The target is the fungal RNA polymerase II subunit A C-terminal domain phosphatase SSU72.

Target sequence: MVKFAVICASNMNRSMEAHYQLKKQGYNIESFGTGSAVRLPGPTATQPKIYHFGTAYNQIYDELKLQDKSLYTRNGLLMMLDRNRGVKSAPQRFHDEQRFFDVIFTCEERVFDAVCEELLNRAGVNSKPVHVINVDIEDNHREATLGAKTIIELAWQIEASKDLERDMDRIIEEVQNKVSHKLLYTVAFY

Starting binder sequence: MISNQSKEEKIKVIKFQMKMLRALLEGVKEGKVDIEDLKKFLIRYLTYVKSIFPDLDLDFDYIIERIRDNMDLEELEKVINEIEEKVNKRI

Structure prediction before any mutation:
């Protein structure tokens, strides 16, 4: 069974929608963020809500609800956090994770770059291959849902493969031809 | 549907993979990485570079067959140095 990870900046929207959907389908999946902090929309475009990675989704949910239930219901954050706290307890940072994954999805090119740099820093220890696939997903609810469908298509074909080293280039090409999301792919080592 | 972005993304991947090659090479020198894993990654890299720069002044097929047959660490490092130099001139 392939060990999947899915990674975005804050481990709030894109990675958690994909995590939720793949977990429902029975995949072995974890999720992470690469940012320095968790950033959420706040009262205005210039006033984000900032949390440390590791702050429980349940705590963030309760704090935002207390501060302005109407705003955070209307902008969808309470529903998002309610989904998140049903999947796992807190947003996690990829740089703090020591476990190995066979396939890593990233949700934008700068996250792809950050994951690749972290893998490079780990390189030369275990000689274990890892496939990194970027799916360019805009950070909003609708696009996170659409992006998760592309990630499920990739995961389904990857899990059906008997030899990923042989098959991955074909899988990437076939999915790229079916979807509007821009795919980027590399192999790395731990 | 080839675009400048697609080529630029391939170049980004080539640059990352060279950094990974260097890390694996150093890992082999330090006794931390199996030389066979370095060879596998180098063959993958050469195949990928060939698909993008088929006219590069390197006999890709000959080098790949030499790696599969018998190539020691010193020879592998020389190949890595040469392909990096030639790729850097094209990007």
């Amino acid at each position: 069974m392939v060990k999947f990870a899915v990674i975005c900046a804050s481990n709030m929207n894109r990675s958690m929608e994909a995590h939720y959907q793949l977990k429902k389908q029975g995949y072995n999946i974890e999720s992470f963020g690469t940012g320095s902090a968790v950033r959420l929309p706040g009262p205005t475009a210039t006033q984000p809500k900032i949390y440390h990675f590791g702050t429980a989704y349940n705590q963030i949910y309760d704090e935002l609800k207390l501060q302005d239930k109407s705003l955070y219901t209307r902008n969808g954050l309470l529903m998002m956090l309610d989904r998140n706290r049903g999947v796992k307890s807190a947003p996690q940072r990829f740089h703090d994770e020591q476990r190995f994954f066979d396939v890593i999805f990233t949700c934008e090119e700068r996250v792809f770059d950050a994951v690749c740099e972290e893998l490079l820093n780990r390189a030369g220890v275990n000689s274990k291959p890892v496939h990194v696939i970027n799916v360019d997903i805009e950070d909003n609810h609708r696009e996170a849902t659409l992006g998760a469908k592309t990630i499920i298509e990739l995961a389904w074909q990857i899990e059906a493969s008997k030899d990923l080293e042989r098959d991955m280039d074909r899988i990437i090409e076939e999915v790229q031809n079916k979807v509007s999301h821009k795919l980027l792919y590399t192999v790395a080592f731990y | 549907m080839i675009s400048n972005q697609s080529k630029e993304e391939k170049i980004k991947v080539i640059k990352f993979q060279m950094k990974m090659l260097r890390a694996l090479l150093e890992g082999v020198k330090e006794g931390k990485v199996d030389i066979e894993d370095l060879k596998k990654f180098l063959i993958r890299y050469l195949t990928y570079v060939k698909s993008i720069f088929p006219d590069l002044d390197l006999d890709f097929d000959y080098i790949i067959e030499r790696i599969r047959d018998n190539m020691d660490l010193e020879e592998l490092e020389k190949v890595i140095n040469e392909i990096e130099e030639k790729v850097n001139k094209r990007i």

All structures and effects on binding described here are computed predictions, not measurements.

## Gln5Tyr

The Gln5Tyr variant is predicted to associate with the target more readily than the starting design, and it becomes the baseline. Gln5, in the binder's N-terminal loop, has no lasting contact with the target. Tyrosine rests against target Leu184 and hydrogen-bonds to the backbone of Tyr185, while binder Asn4 gains a backbone hydrogen bond to target Lys182. A ring with a polar tip plausibly suits this strand, which offers both a hydrophobic side chain and an accessible backbone.

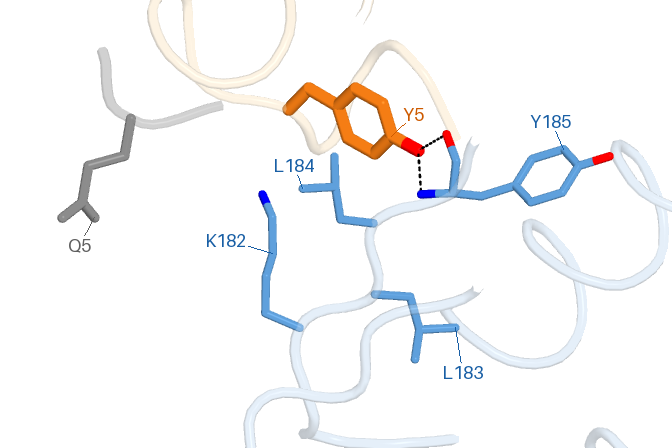
Gln5Tyr beside target Lys182 to Tyr185, with the old binder laid onto the new pose, the old side chain in gray, the new one in orange and target residues in blue. Throughout, dashed lines are the polar contacts of just the one model drawn; the description keeps to bonds found in a majority of the models.

## Lys12Arg and Ala23Pro

Together, Lys12Arg and Ala23Pro, both in the first helix, make predicted binding much worse, and neither is kept. Arginine preserves the lysine's salt bridges to target Glu109 and Asp113 but loses its packing against Phe112 and Asp113. Proline still touches target Ala123, as alanine does. Because proline lacks a backbone amide hydrogen, it may disturb the helix, although the effects of the two swaps cannot be separated.

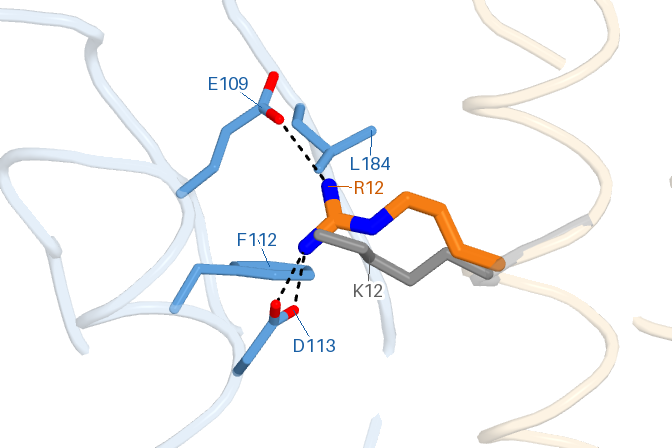
Lys12Arg with target Glu109, Phe112, Asp113 and Leu184.

## Lys19Val

With Lys19Val, predicted binding deteriorates sharply, and the baseline stands. Both side chains lie against target Leu120 from the first helix, so the contacts do not explain the loss. The long aliphatic stem of lysine may cover the leucine better, and β-branched valine is generally less comfortable in a helix.

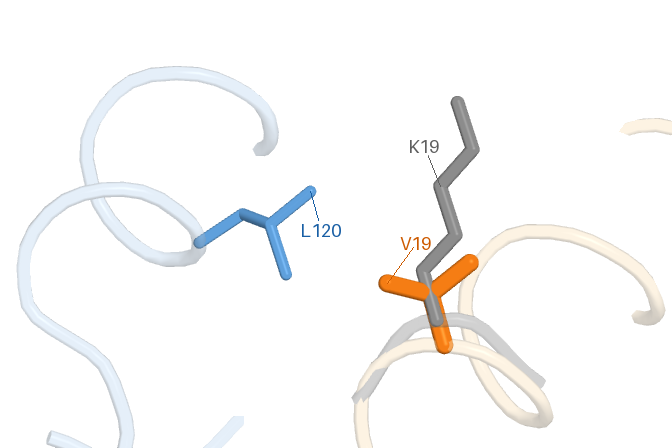
Lys19Val next to target Leu120.

## Val13Leu

Modelled binding by the Val13Leu variant surpasses that of the baseline, and the swap is carried forward. Val13, in the first helix, only grazes target Leu184, Tyr185 and Thr186, whereas the longer leucine reaches Phe112. Binder Lys12 gives up its own contact with that ring, and Asn4 loses its contacts with target Gln176 and Lys182. Better hydrophobic packing, perhaps helped by leucine's preference for helices, appears to outweigh these losses.

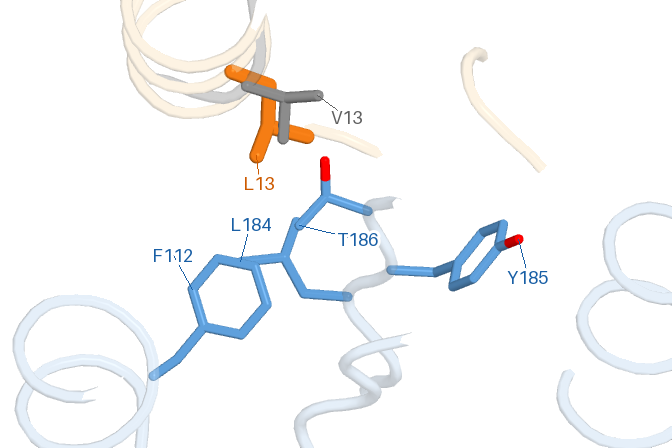
Val13Leu among target Phe112, Leu184, Tyr185 and Thr186.

## Val33Ile

According to the model, Val33Ile moves binding neither up nor down, so valine stays. From the loop after the binder's first helix, valine touches target Gly124, while isoleucine extends along Val125, Asn126 and Ser127 as well. Covering more of this largely small or polar target loop seems to offer little by itself.

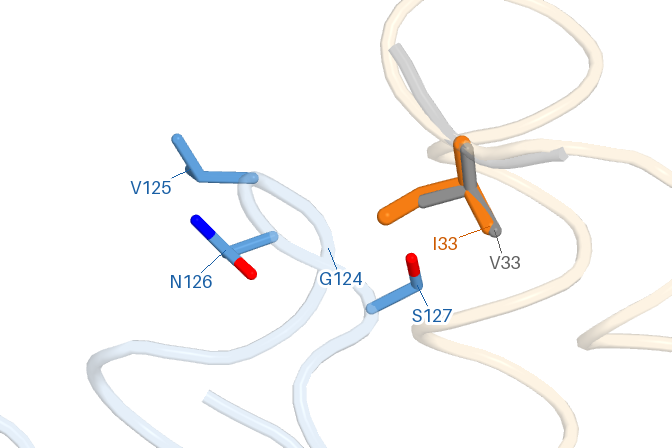
Val33Ile along the target loop from Gly124 to Ser127.

## Ser6Pro and Phe16Tyr

Carrying Ser6Pro and Phe16Tyr, the binder is expected to bind far worse than the baseline, and both swaps are discarded. Phe16, in the first helix, bridges target Cys116, Thr186 and Ala188. Tyrosine hydrogen-bonds to the Cys116 backbone and lies against Cys116 and Leu120, leaving the two strand residues.

In the N-terminal loop, proline loses the serine's faint contact with target Lys182. Binder Tyr5 also loses its hydrogen bond to Tyr185, and binder Glu9 its salt bridge to Lys182. Either a displaced ring or a reshaped loop could account for the decline.

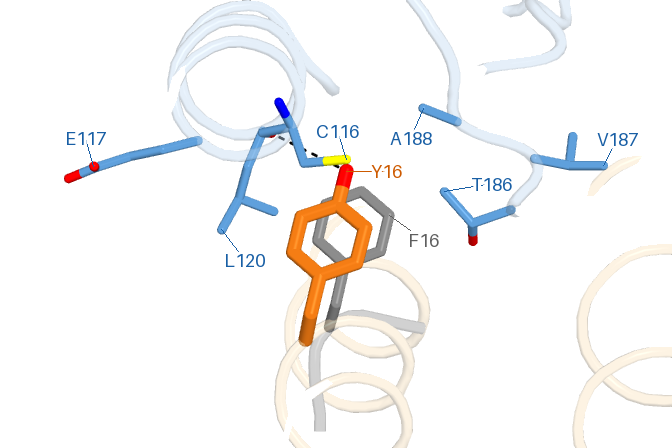
Phe16Tyr with target Cys116, Glu117, Leu120 and Thr186 to Ala188.

## Asp37Gly

The Asp37Gly variant is predicted to associate about as readily as the baseline and is not adopted. Asp37, in the second helix, touches and hydrogen-bonds to target Ser127, whereas glycine scarcely reaches Ser127 or Phe189. The hydrogen bond therefore looks dispensable, perhaps because water satisfies these polar groups equally well.

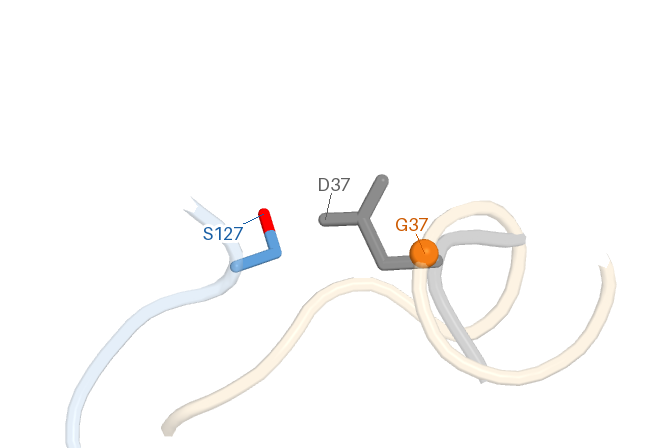
Asp37Gly near target Ser127.

## Glu9Tyr and Gly27Tyr

Introducing Glu9Tyr and Gly27Tyr into the first helix makes modelled binding much poorer, and the pair is dropped. Tyr9 lies against target Glu109, Phe112 and Leu184 but forfeits the glutamate's salt bridge to Lys182. Where glycine only brushes target Gly124, Tyr27 touches Ala123 and Gly124 and hydrogen-bonds to the Ala123 backbone.

Binder Met20 and Ala23, however, both lose contact with Ala123. The added bulk may prop the helix away from the target, though neither tyrosine can be singled out.

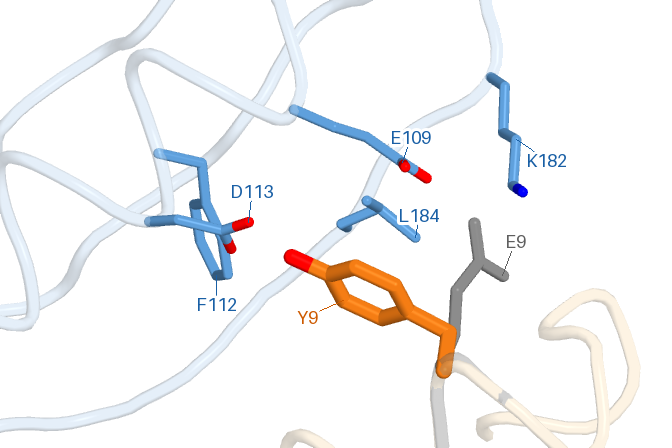
Glu9Tyr with target Glu109, Phe112, Asp113, Lys182 and Leu184.

## Phe16Ile

Under Phe16Ile, computed binding deteriorates severely, so phenylalanine is retained. Isoleucine keeps the contact with target Cys116 but reaches neither Thr186 nor Ala188, and binder Met20 comes away from target Ala123. A shorter, branched side chain apparently cannot span the gap between the target's helix and strand, and new contacts nearer the binder's N-terminus do not compensate.

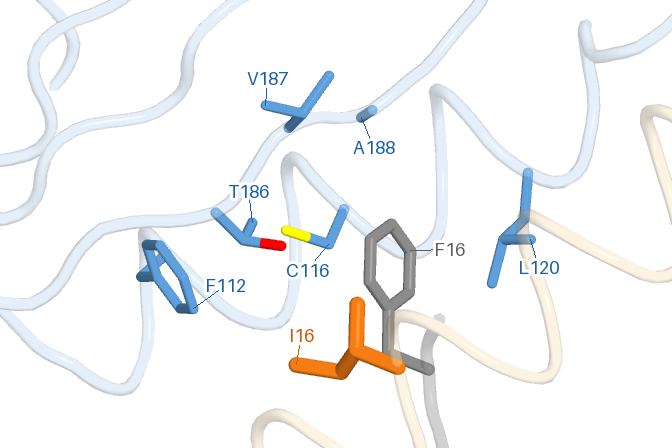
Phe16Ile among target Phe112, Cys116, Leu120 and Thr186 to Ala188.

## Phe16Leu

Predicted binding by the Phe16Leu variant trails that of the baseline, which is unchanged. Leucine holds on to target Cys116 and Thr186 and adds Phe112, but misses Ala188, while binder Met20 and Ala23 lose target Ala123. The penalty is milder than with isoleucine, consistent with leucine retaining part of the bridge to the strand. Hydrophobicity alone seems insufficient here, and the reach and flat shape of phenylalanine probably matter too.

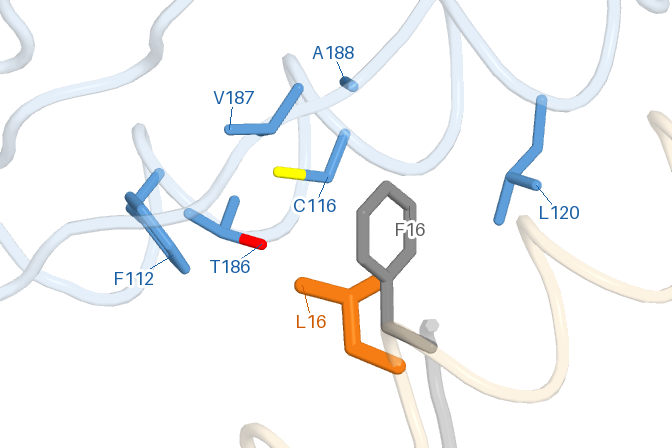
Phe16Leu among target Phe112, Cys116, Leu120 and Thr186 to Ala188.

## Ser6Phe

In the model, Ser6Phe moves binding steeply downward, and it is rejected. Phenylalanine settles against target Lys182, which serine hardly touches, but neighbouring binder Tyr5 loses both its packing on Leu184 and its hydrogen bond to Tyr185. The large ring likely rearranges the N-terminal loop, exchanging a useful anchor for a less valuable contact.

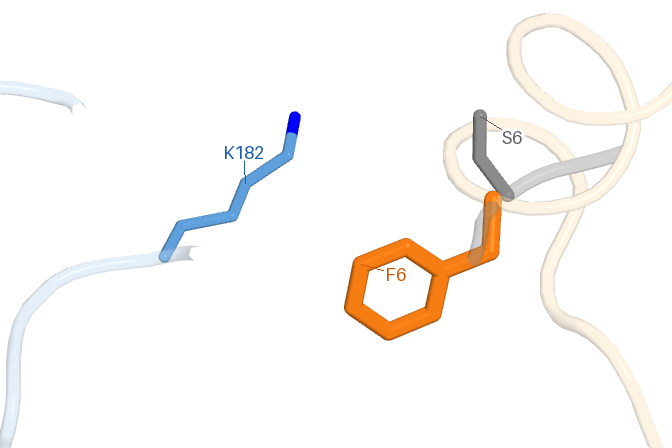
Ser6Phe beside target Lys182.

## Ala23Gly

Carrying Ala23Gly, the binder is predicted to bind worse than the baseline, so alanine remains. Its methyl group projects from the first helix onto target Ala123, and glycine has no stable contact to replace it. Binder Phe16 does pick up target Leu120, but the missing methyl and the tendency of glycine to destabilize helices probably count for more.

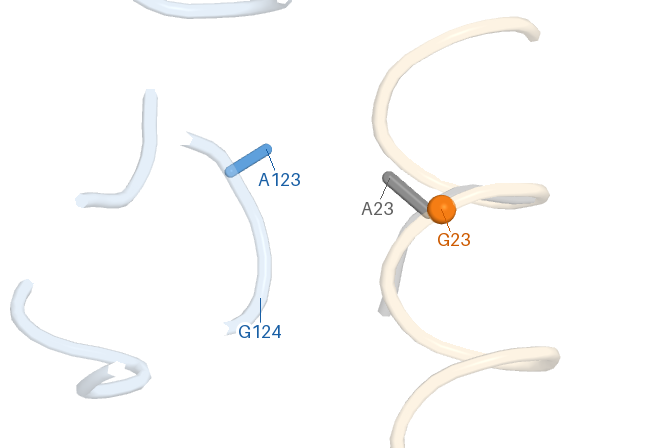
Ala23Gly opposite target Ala123 and Gly124.

## Glu9Pro

The Glu9Pro variant is expected to associate far less readily than the baseline and is set aside. Glu9, early in the first helix, forms a salt bridge with target Lys182 and touches Leu184, but also lies near the like-charged Glu109. Proline removes that repulsion yet makes only marginal contact with Glu109 and Leu184. Binder Tyr5 loses its hold on the target strand as well, suggesting that the constrained backbone shifts the preceding loop.

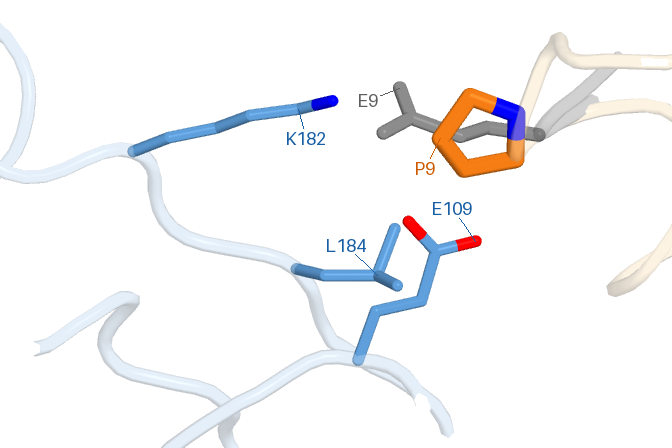
Glu9Pro with target Glu109, Lys182 and Leu184.

## Glu9Gln

Glu9Gln makes predicted binding better, and this variant becomes the baseline. Glutamine keeps the contact with target Leu184, and its neutral amide lies against and hydrogen-bonds to Glu109. The salt bridge to Lys182 is lost, but turning a repulsion into a hydrogen bond appears to be worth more. Unlike proline, glutamine removes the charge while preserving side-chain length and a helix-friendly backbone.

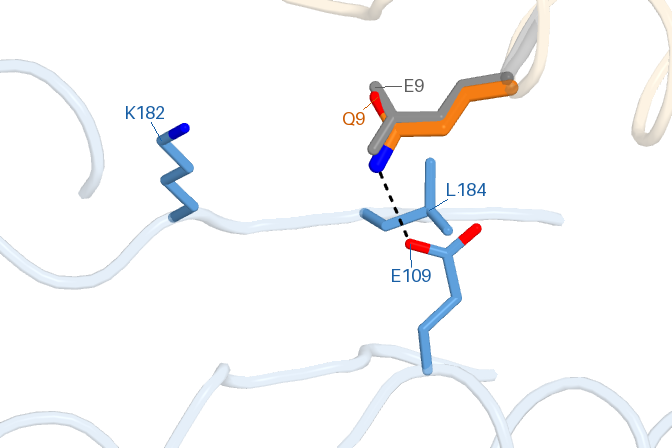
Glu9Gln with target Glu109, Lys182 and Leu184.

## Arg44Leu

With Arg44Leu, computed binding holds steady, and the swap is not taken up. In the baseline, Arg44 extends from the second helix to form a salt bridge with target Asp169 and lean on Val187. Leucine makes no persistent target contact, although binder Leu13 gains one with Thr186. The salt bridge thus seems to contribute little net benefit.

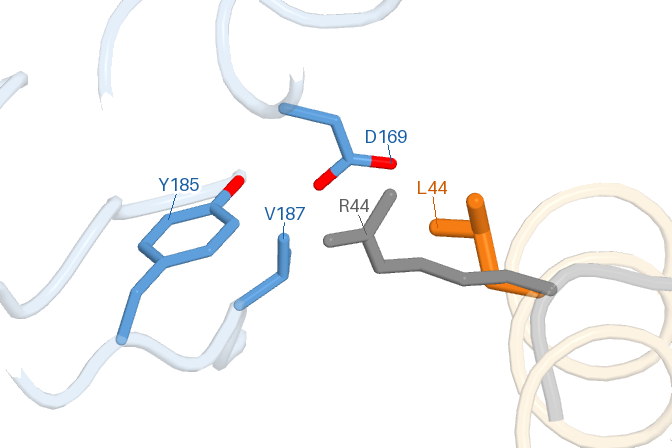
Arg44Leu near target Asp169, Tyr185 and Val187.

## Arg44Trp

Modelled binding by the Arg44Trp variant resembles that of the baseline, so arginine again stays. Tryptophan keeps the contact with target Val187 while giving up the salt bridge to Asp169. The position evidently tolerates a large aromatic ring, but bulk alone brings no apparent advantage.

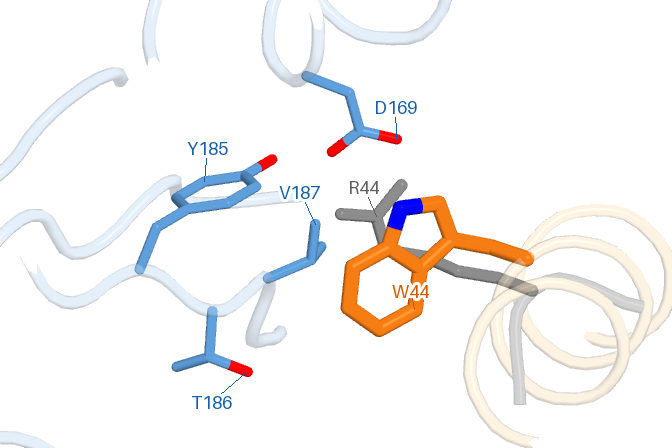
Arg44Trp with target Asp169 and Tyr185 to Val187.

## Asp37Ala and Arg44Phe

The model has binding move upward after Asp37Ala and Arg44Phe, and both swaps are carried forward. Ala37 loses the hydrogen bond to target Ser127 but touches both Ser127 and Phe189. Phe44 gives up the salt bridge to Asp169 and lies across Thr186 and Val187. In the binder's adjoining loop, Asp34 gains a backbone hydrogen bond to target Ser127 and Val33 reaches Val125.

Replacing two charges with nonpolar groups may let the second helix sit more snugly on the target strand. Neither swap is tested alone, so the gain belongs to the pair.

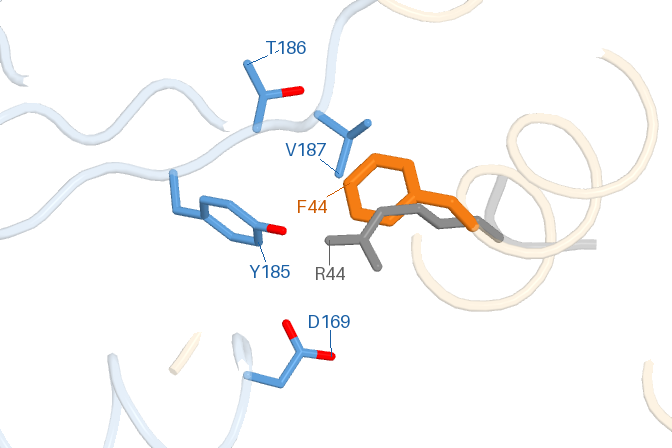
Arg44Phe with target Asp169 and Tyr185 to Val187.

## The resulting design

The best design combines Gln5Tyr, Glu9Gln, Val13Leu, Asp37Ala and Arg44Phe. It is predicted to bind far better than the starting design, and its interface is modelled with confidence.

Final binder sequence: MISNYSKEQKIKLIKFQMKMLRALLEGVKEGKVDIEALKKFLIFYLTYVKSIFPDLDLDFDYIIERIRDNMDLEELEKVINEIEEKVNKRI

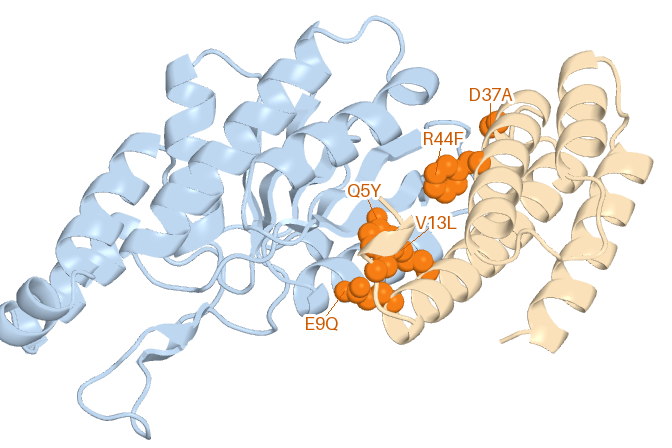
The whole final complex, with the target in pale blue, the binder in pale orange and the side chains that differ from the start as orange spheres.

## What the target asks of a binder

The predictions favor a hydrophobic face covering the target's helical Phe112, Cys116 and Leu120 and the strand from Leu184 to Phe189. On the binder, this means phenylalanine at position 16 to bridge helix and strand, leucine at 13 to reach Phe112, and alanine at 23 against Ala123. Binder Met20, Leu24 and Phe41 gather around target Phe189, and binder Gln17 hydrogen-bonds to Thr186, although these positions are untested. Alanine at 37 and phenylalanine at 44 are favored in combination.

Around this core, the predictions favor tyrosine at binder position 5, supported by retaining serine at 6, and lysine over valine at 19. The target's acidic Glu109 and Asp113 are suited by a neutral hydrogen-bond donor at 9 and a positive charge at 12, where lysine is retained. The polar contacts of binder Asp37 and Arg44 appear expendable.

The changes to avoid are aliphatic replacements for Phe16, glycine at 23, proline at 9 and a bulky ring at 6. More generally, the predictions disfavor new contacts that come at the cost of dislodging binder Tyr5 from the strand or lifting the first helix off target Ala123.